The target is a secreted protein, or possibly one domain of it, and the binder is a 126-residue nanobody. The site spans target loops and adjoining helices.

Target sequence: MTARHSARCVEEAEEVVKELRAALEKAGITLPTLRIDPASLAREAPCPLVELGRCSVETARRLAAVLR

Starting nanobody: EVQLVESGGGLVQPGGSLRLSCAASGRTDGIIEMAWYRQAPGKGRELVAGIRDDGSTYYADSVKGRFTISRDNAKNTLYLQMNSLRPEDTAVYYCVAEKAASENAPGEEAGPIRYWGQGTLVTVSS

This is the structural model for those sequences.
Amino acid sequence: MTARHSARCVEEAEEVVKELRAALEKAGITLPTLRIDPASLAREAPCPLVELGRCSVETARRLAAVLR
Amino acid sequence: EVQLVESGGGLVQPGGSLRLSCAASGRTDGIIEMAWYRQAPGKGRELVAGIRDDGSTYYADSVKGRFTISRDNAKNTLYLQMNSLRPEDTAVYYCVAEKAASENAPGEEAGPIRYWGQGTLVTVSS
């Protein structure tokens, strides 16, 4: 993995987080800690992970309902 | 609404140590993470280390084993102990606090919000 390759991975993760947040917003759902996982981002490589984070039981229920 | 004030920067020789502090004040409820970023001249900001609200920590590969992040919850203060400093560590160091977004509140920010300090300069030079 190169620095150039890692930068591409970060860009893709940022795009996915924005896309997921927008989709959830259309359903009236906010995941309060949705972001790129900072621990994986701090490493030089490999590609970072997406952190869905913690939310209330009520938000998790709404999310489950949307996915049915 | 979160204010962050860094201190502890200065000039130090290679191999030396410094301890940075960051005092947080204002509306600090809902902070899920505090972190240190740094920016060397002519470069972008880089994540150095972070500590989550559950106490777990992480470090950039370039500083692992040399830097230690910690937090004093009673004083609402974040620390960065920097040992075995190298010229490559020369940068402005920024304290960052990240607050969770509001659930289910119309018109609120959709994602976590970052608050930044003004920065403190660390220079590592002979």

Numbering runs sequentially along each chain and follows no antibody scheme. At the outset, the nanobody's CDR3 loop lies along target Pro32 and Thr33, while its CDR1 and CDR2 loops meet a charged patch of target Arg35, Asp37, Glu51 and Arg54. All structures and binding effects described here are computed rather than measured. Each round alters the parent sequence, meaning the best design so far, and is compared with it.

Round 1 tests Tyr58 to His in CDR2 with Ser102 to Leu and Asn104 to Arg in CDR3, which together seem to hurt predicted binding severely. Binder Tyr58 rests against target Pro38, Ala39 and Ala42, whereas the other two positions make little or no contact. The variant cannot be placed reliably, and no single substitution can be blamed.

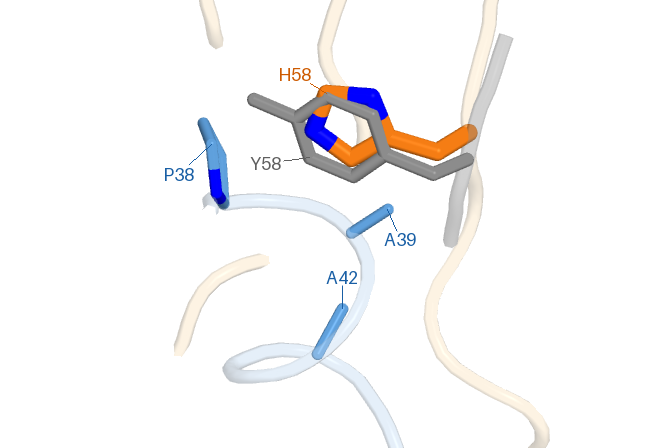
Tyr58 to His near target Pro38, Ala39 and Ala42, with the old side chain gray, the new one orange and target residues blue. Each close-up shows one of several predicted models, with close polar atoms joined by dashes; some don't hold up in repeat predictions, and the text doesn't count them.

In round 2, Asn104 to Pro is predicted to reduce affinity sharply. Binder Asn104 has no stable target contact, yet the variant lacks a dependable binding mode. The asparagine may support a CDR3 shape that its replacements disturb.

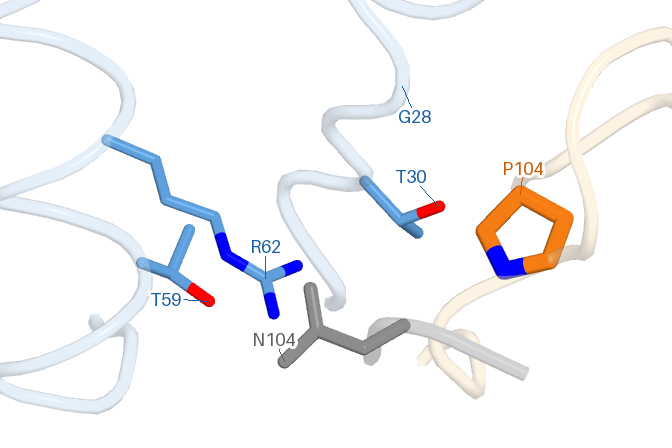
Asn104 to Pro, overlaid on the parent pose, with target Gly28, Thr30, Thr59 and Arg62.

Round 3 examines Gly111 to Asp in CDR3. Predicted binding is diminished. Binder Gly111 only grazes target Arg21, and although aspartate could in principle pair with arginine, the variant's placement is uncertain. The position may have room for only a very small residue.

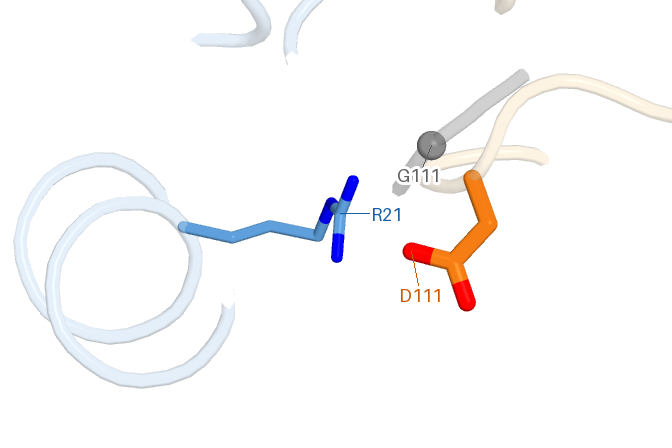
Gly111 to Asp beside target Arg21.

In round 4, the verdict on Pro106 to Thr in CDR3 is improved predicted binding. The proline has no persistent contact, whereas threonine packs against Glu25 on a target helix. That contact may help, as may release from proline's backbone constraint. Thr106 enters the parent sequence.

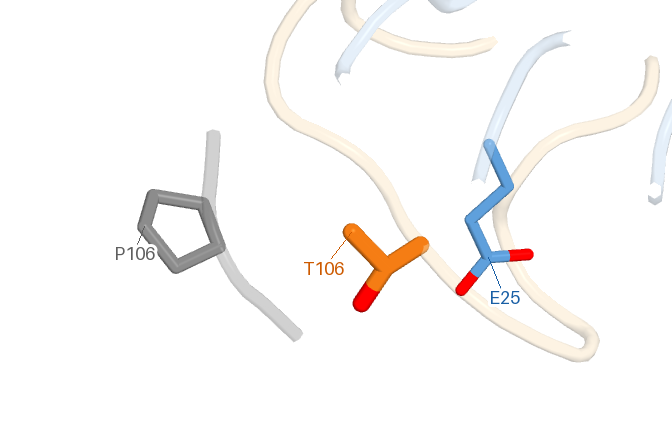
Pro106 to Thr beside target Glu25, with the earlier binder overlaid on the new pose.

Round 5 combines Glu98 to Met, Glu103 to Asp and Gly107 to Ser in CDR3, which appear to hurt modelled binding greatly. In the parent, Glu98 forms a salt bridge with target Arg35, Glu103 hydrogen-bonds to target Ser56 and Thr59, and the Gly107 backbone bonds to target Glu25. No reliable complex emerges, perhaps because methionine lacks the charge or aspartate the reach.

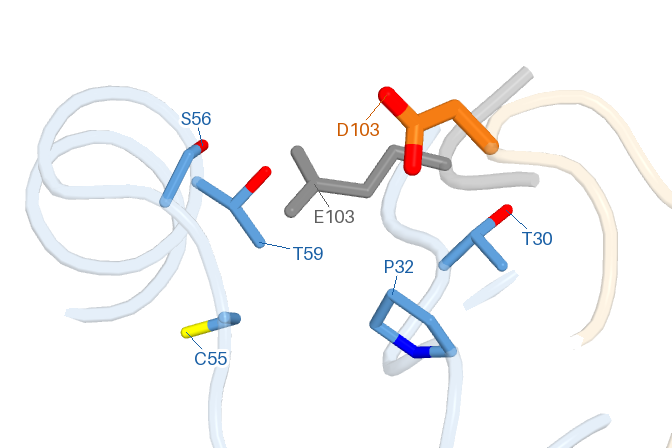
Glu103 to Asp with target Thr30, Pro32, Cys55, Ser56 and Thr59.

In round 6, Asp53 to Ala and Tyr59 to Gly in CDR2, with Gly107 to Asn, are predicted to reduce affinity. Binder position 53 loses its salt bridge to target Arg54, and position 107 its backbone bond to target Glu25. Either loss could matter. Binder position 59 still just brushes target Ala42.

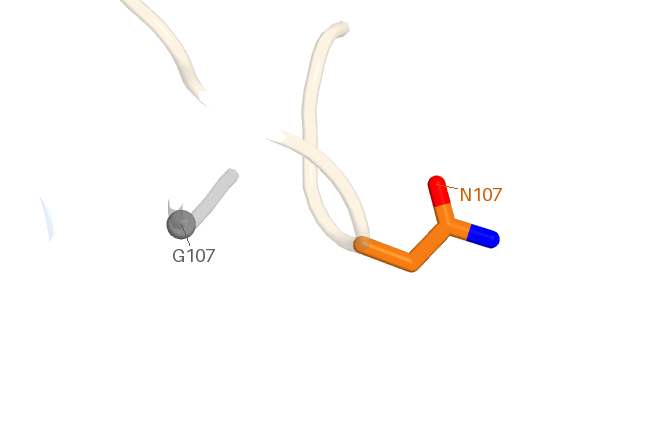
Gly107 to Asn, with the earlier binder overlaid on the new pose and no target residue near enough to draw.

Round 7 examines Thr106 to His. Computed binding is essentially unaffected, and Thr106 stays. Histidine makes only marginal contact with target Glu25, which suggests that the earlier gain owes more to removing proline than to threonine's packing.

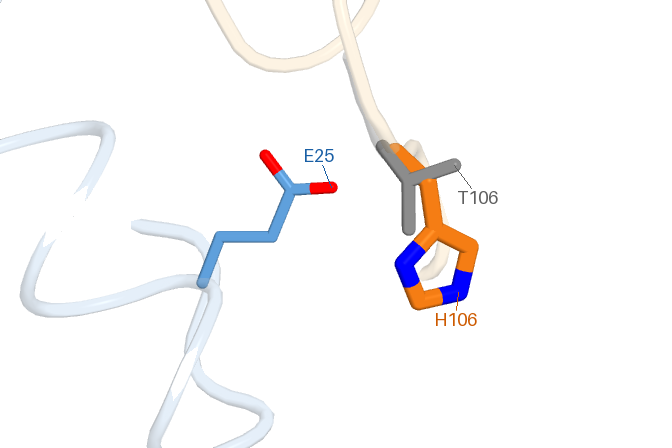
Thr106 to His beside target Glu25.

In round 8, the verdict on Ala110 to Gln in CDR3 is reduced predicted binding. Alanine packs against target Arg21. Glutamine keeps that contact, reaches target Glu25 and Thr30, and hydrogen-bonds to Glu25. These added contacts do not explain the decline, though confining a flexible polar side chain may carry a cost.

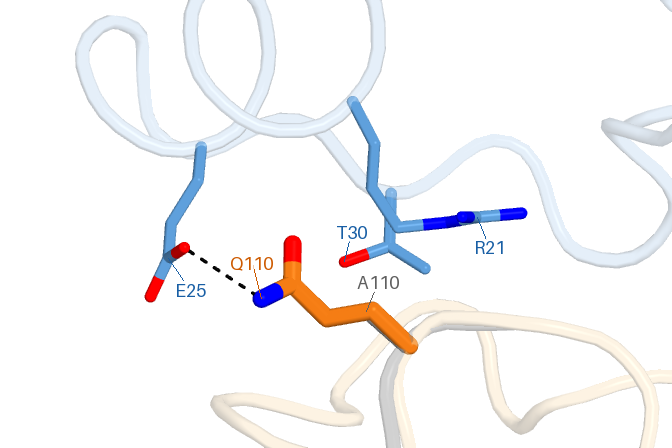
Ala110 to Gln with target Arg21, Glu25 and Thr30.

Round 9 tests Tyr58 to Trp, Thr106 to Ile and Gly107 to Thr, a set that seems neutral for predicted binding and is not kept. Tryptophan covers the same target residues as tyrosine, while Ile106 scarcely meets target Glu25 and Thr107 loses the backbone bond to it. That bond therefore looks dispensable, at least in this combination.

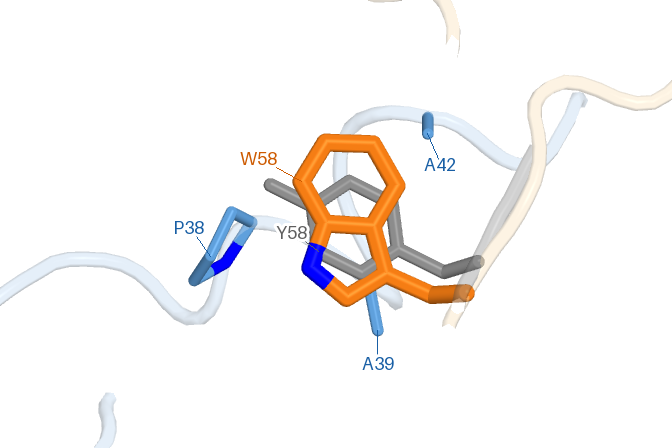
Tyr58 to Trp with target Pro38, Ala39 and Ala42.

In round 10, Tyr58 to Trp alone is predicted to preserve affinity. Either ring lies against target Pro38, Ala39 and Ala42, a nonpolar helical surface suited to an aromatic face. Elsewhere, binder Leu47 gains contact with target Leu41, and binder Glu33 loses contact with target Pro38. The parent retains tyrosine.

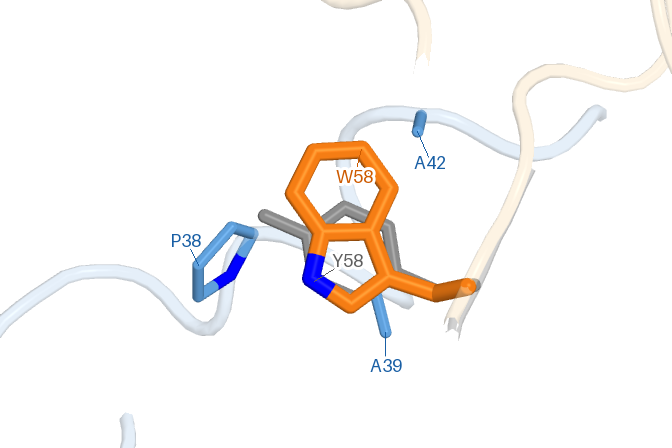
Tyr58 to Trp as a single substitution, near target Pro38, Ala39 and Ala42.

Round 11 examines Glu98 to Asn, Glu103 to Asp and Ala105 to Arg, all in CDR3. Modelled binding is greatly diminished, and the variant has no trustworthy placement. The changes remove a charge facing target Arg35, shorten the side chain reaching target Ser56 and Thr59, and enlarge a residue whose backbone bonds to target Thr30. As in round 5, both binder glutamates change together, so their contributions remain unresolved.

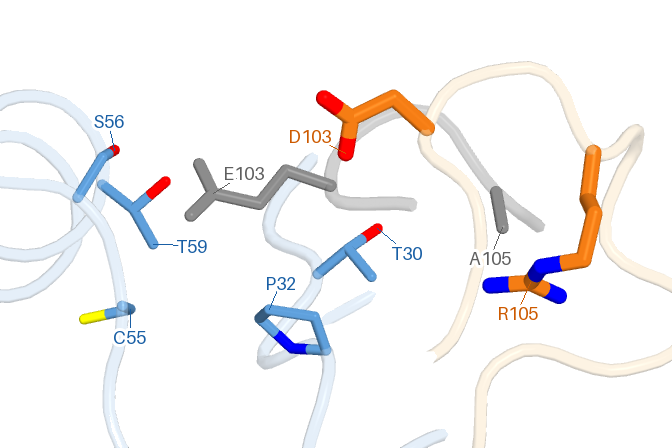
Glu103 to Asp and Ala105 to Arg with target Thr30, Pro32, Cys55, Ser56 and Thr59.

In round 12, the verdict on Glu33 to Asp in CDR1 is stronger predicted binding. Both acids form a salt bridge with target Arg35, but aspartate packs against that arginine instead of target Pro38. Binder Tyr58 also loses contact with target Ala42. The shorter acid plausibly fits its charged partner more snugly, and it is carried forward.

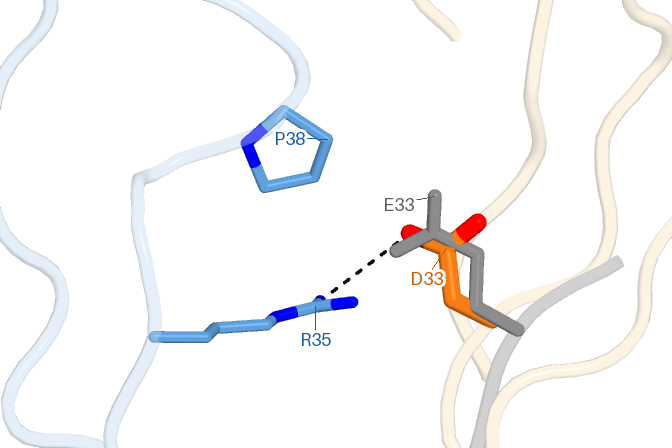
Glu33 to Asp with target Arg35 and Pro38.

Round 13 combines Arg52 to His in CDR2 with Gly107 to Ser and Gly111 to Arg, which seem to hurt predicted binding. Binder Arg52, despite lying near the like-charged target Arg35, forms salt bridges with target Asp37 and Glu51 that the shorter, mostly neutral histidine loses. Ser107 bonds to target Glu25 and Arg111 lies against target Arg21, but binder Ala105, Ala110 and Pro112 lose contacts. Either the missing bridges or a shifted CDR3 could be responsible.

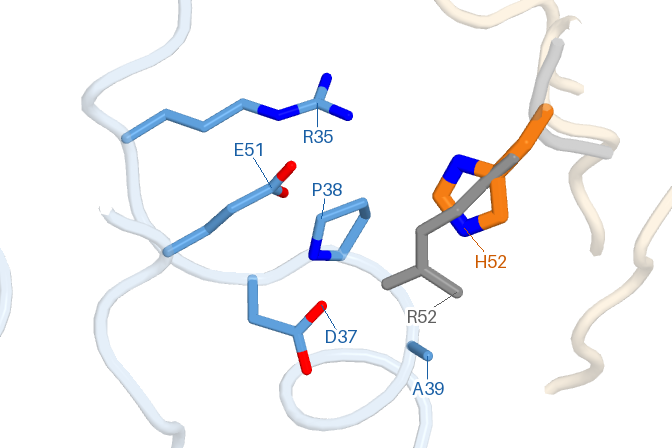
Arg52 to His with target Arg35, Asp37, Pro38, Ala39 and Glu51.

In round 14, Ala101 to Tyr in CDR3 is predicted to reduce affinity severely. Tyrosine retains alanine's packing and backbone hydrogen bond with target Pro32 and adds a bond to target Arg21. However, binder Ala105 and Gly107 lose their backbone bonds to target Thr30 and Glu25, suggesting that the bulky ring displaces the surrounding loop.

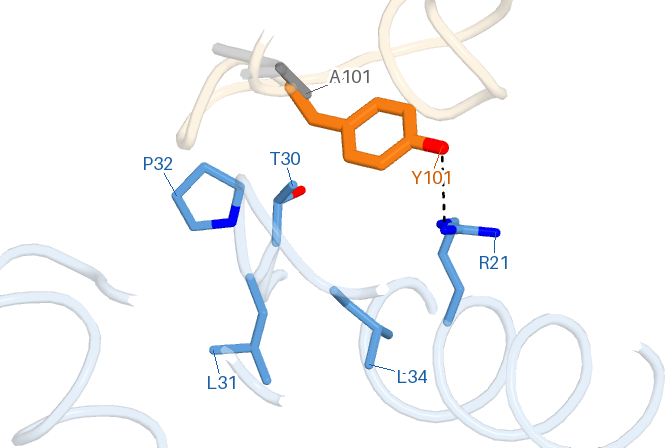
Ala101 to Tyr with target Arg21, Thr30, Leu31, Pro32 and Leu34.

Round 15 examines Ile32 to Phe in CDR1 with Gly111 to Ala and Ile113 to Thr in CDR3. Predicted binding is enhanced, and all three join the parent sequence. Phenylalanine keeps the contact with target Thr33 and extends to target Arg35, against which binder Glu98 and Pro112 no longer pack. Ala111 settles against target Arg21, while binder position 113 still has no steady contact. An aromatic ring beside arginine and a well-placed methyl group could both help, but neither is tested alone.

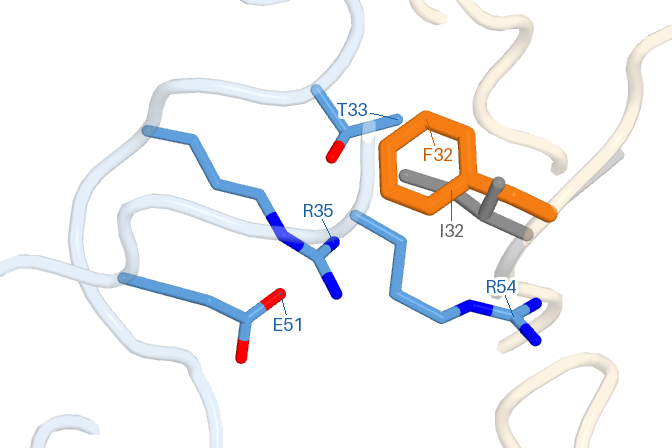
Ile32 to Phe with target Thr33, Arg35, Glu51 and Arg54.

In round 16, the verdict on Glu98 to Asp is essentially unchanged predicted binding. The salt bridge to target Arg35 survives, so charge seems to matter more than length here. Binder Glu103 gains contact with target Cys55, while binder Arg114 approaches the like-charged target Arg35. Glu98 stays.

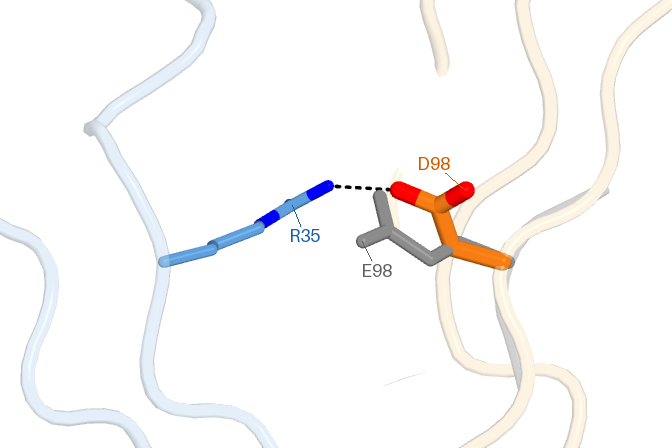
Glu98 to Asp beside target Arg35.

The best design overall comes from round 15 and is predicted to bind far better than the starting nanobody. It carries Ile32 to Phe, Glu33 to Asp, Pro106 to Thr, Gly111 to Ala and Ile113 to Thr.

Final sequence: EVQLVESGGGLVQPGGSLRLSCAASGRTDGIFDMAWYRQAPGKGRELVAGIRDDGSTYYADSVKGRFTISRDNAKNTLYLQMNSLRPEDTAVYYCVAEKAASENATGEEAAPTRYWGQGTLVTVSS

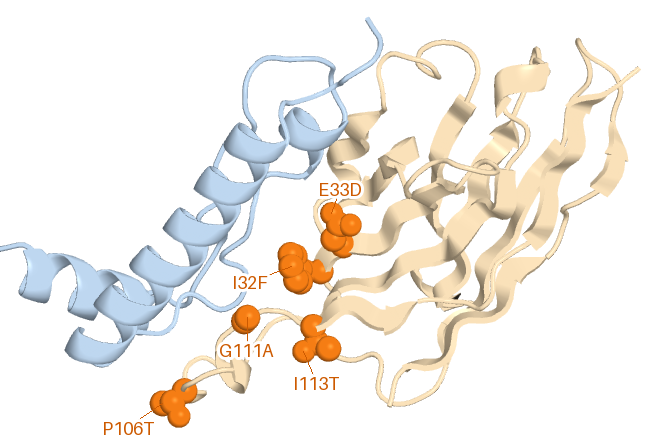
The whole final complex, with the target pale blue, the binder pale orange and side chains that differ from the start as orange spheres.

The predictions favor a binder that surrounds target Arg35 with aspartate at position 33 and either acid at 98, possibly aided by phenylalanine at 32. Binder Arg52 complements target Asp37 and Glu51, binder Asp53 pairs with target Arg54, and tyrosine or tryptophan at 58 covers target Pro38 and Ala39. In CDR3, the favored designs keep Glu103 reaching target Ser56 and Thr59, with small residues at binder positions 101, 110 and 111. The predictions argue against proline at binder positions 104 and 106, against combinations that remove salt bridges, and against bulky side chains near target Arg21, even when they add contacts.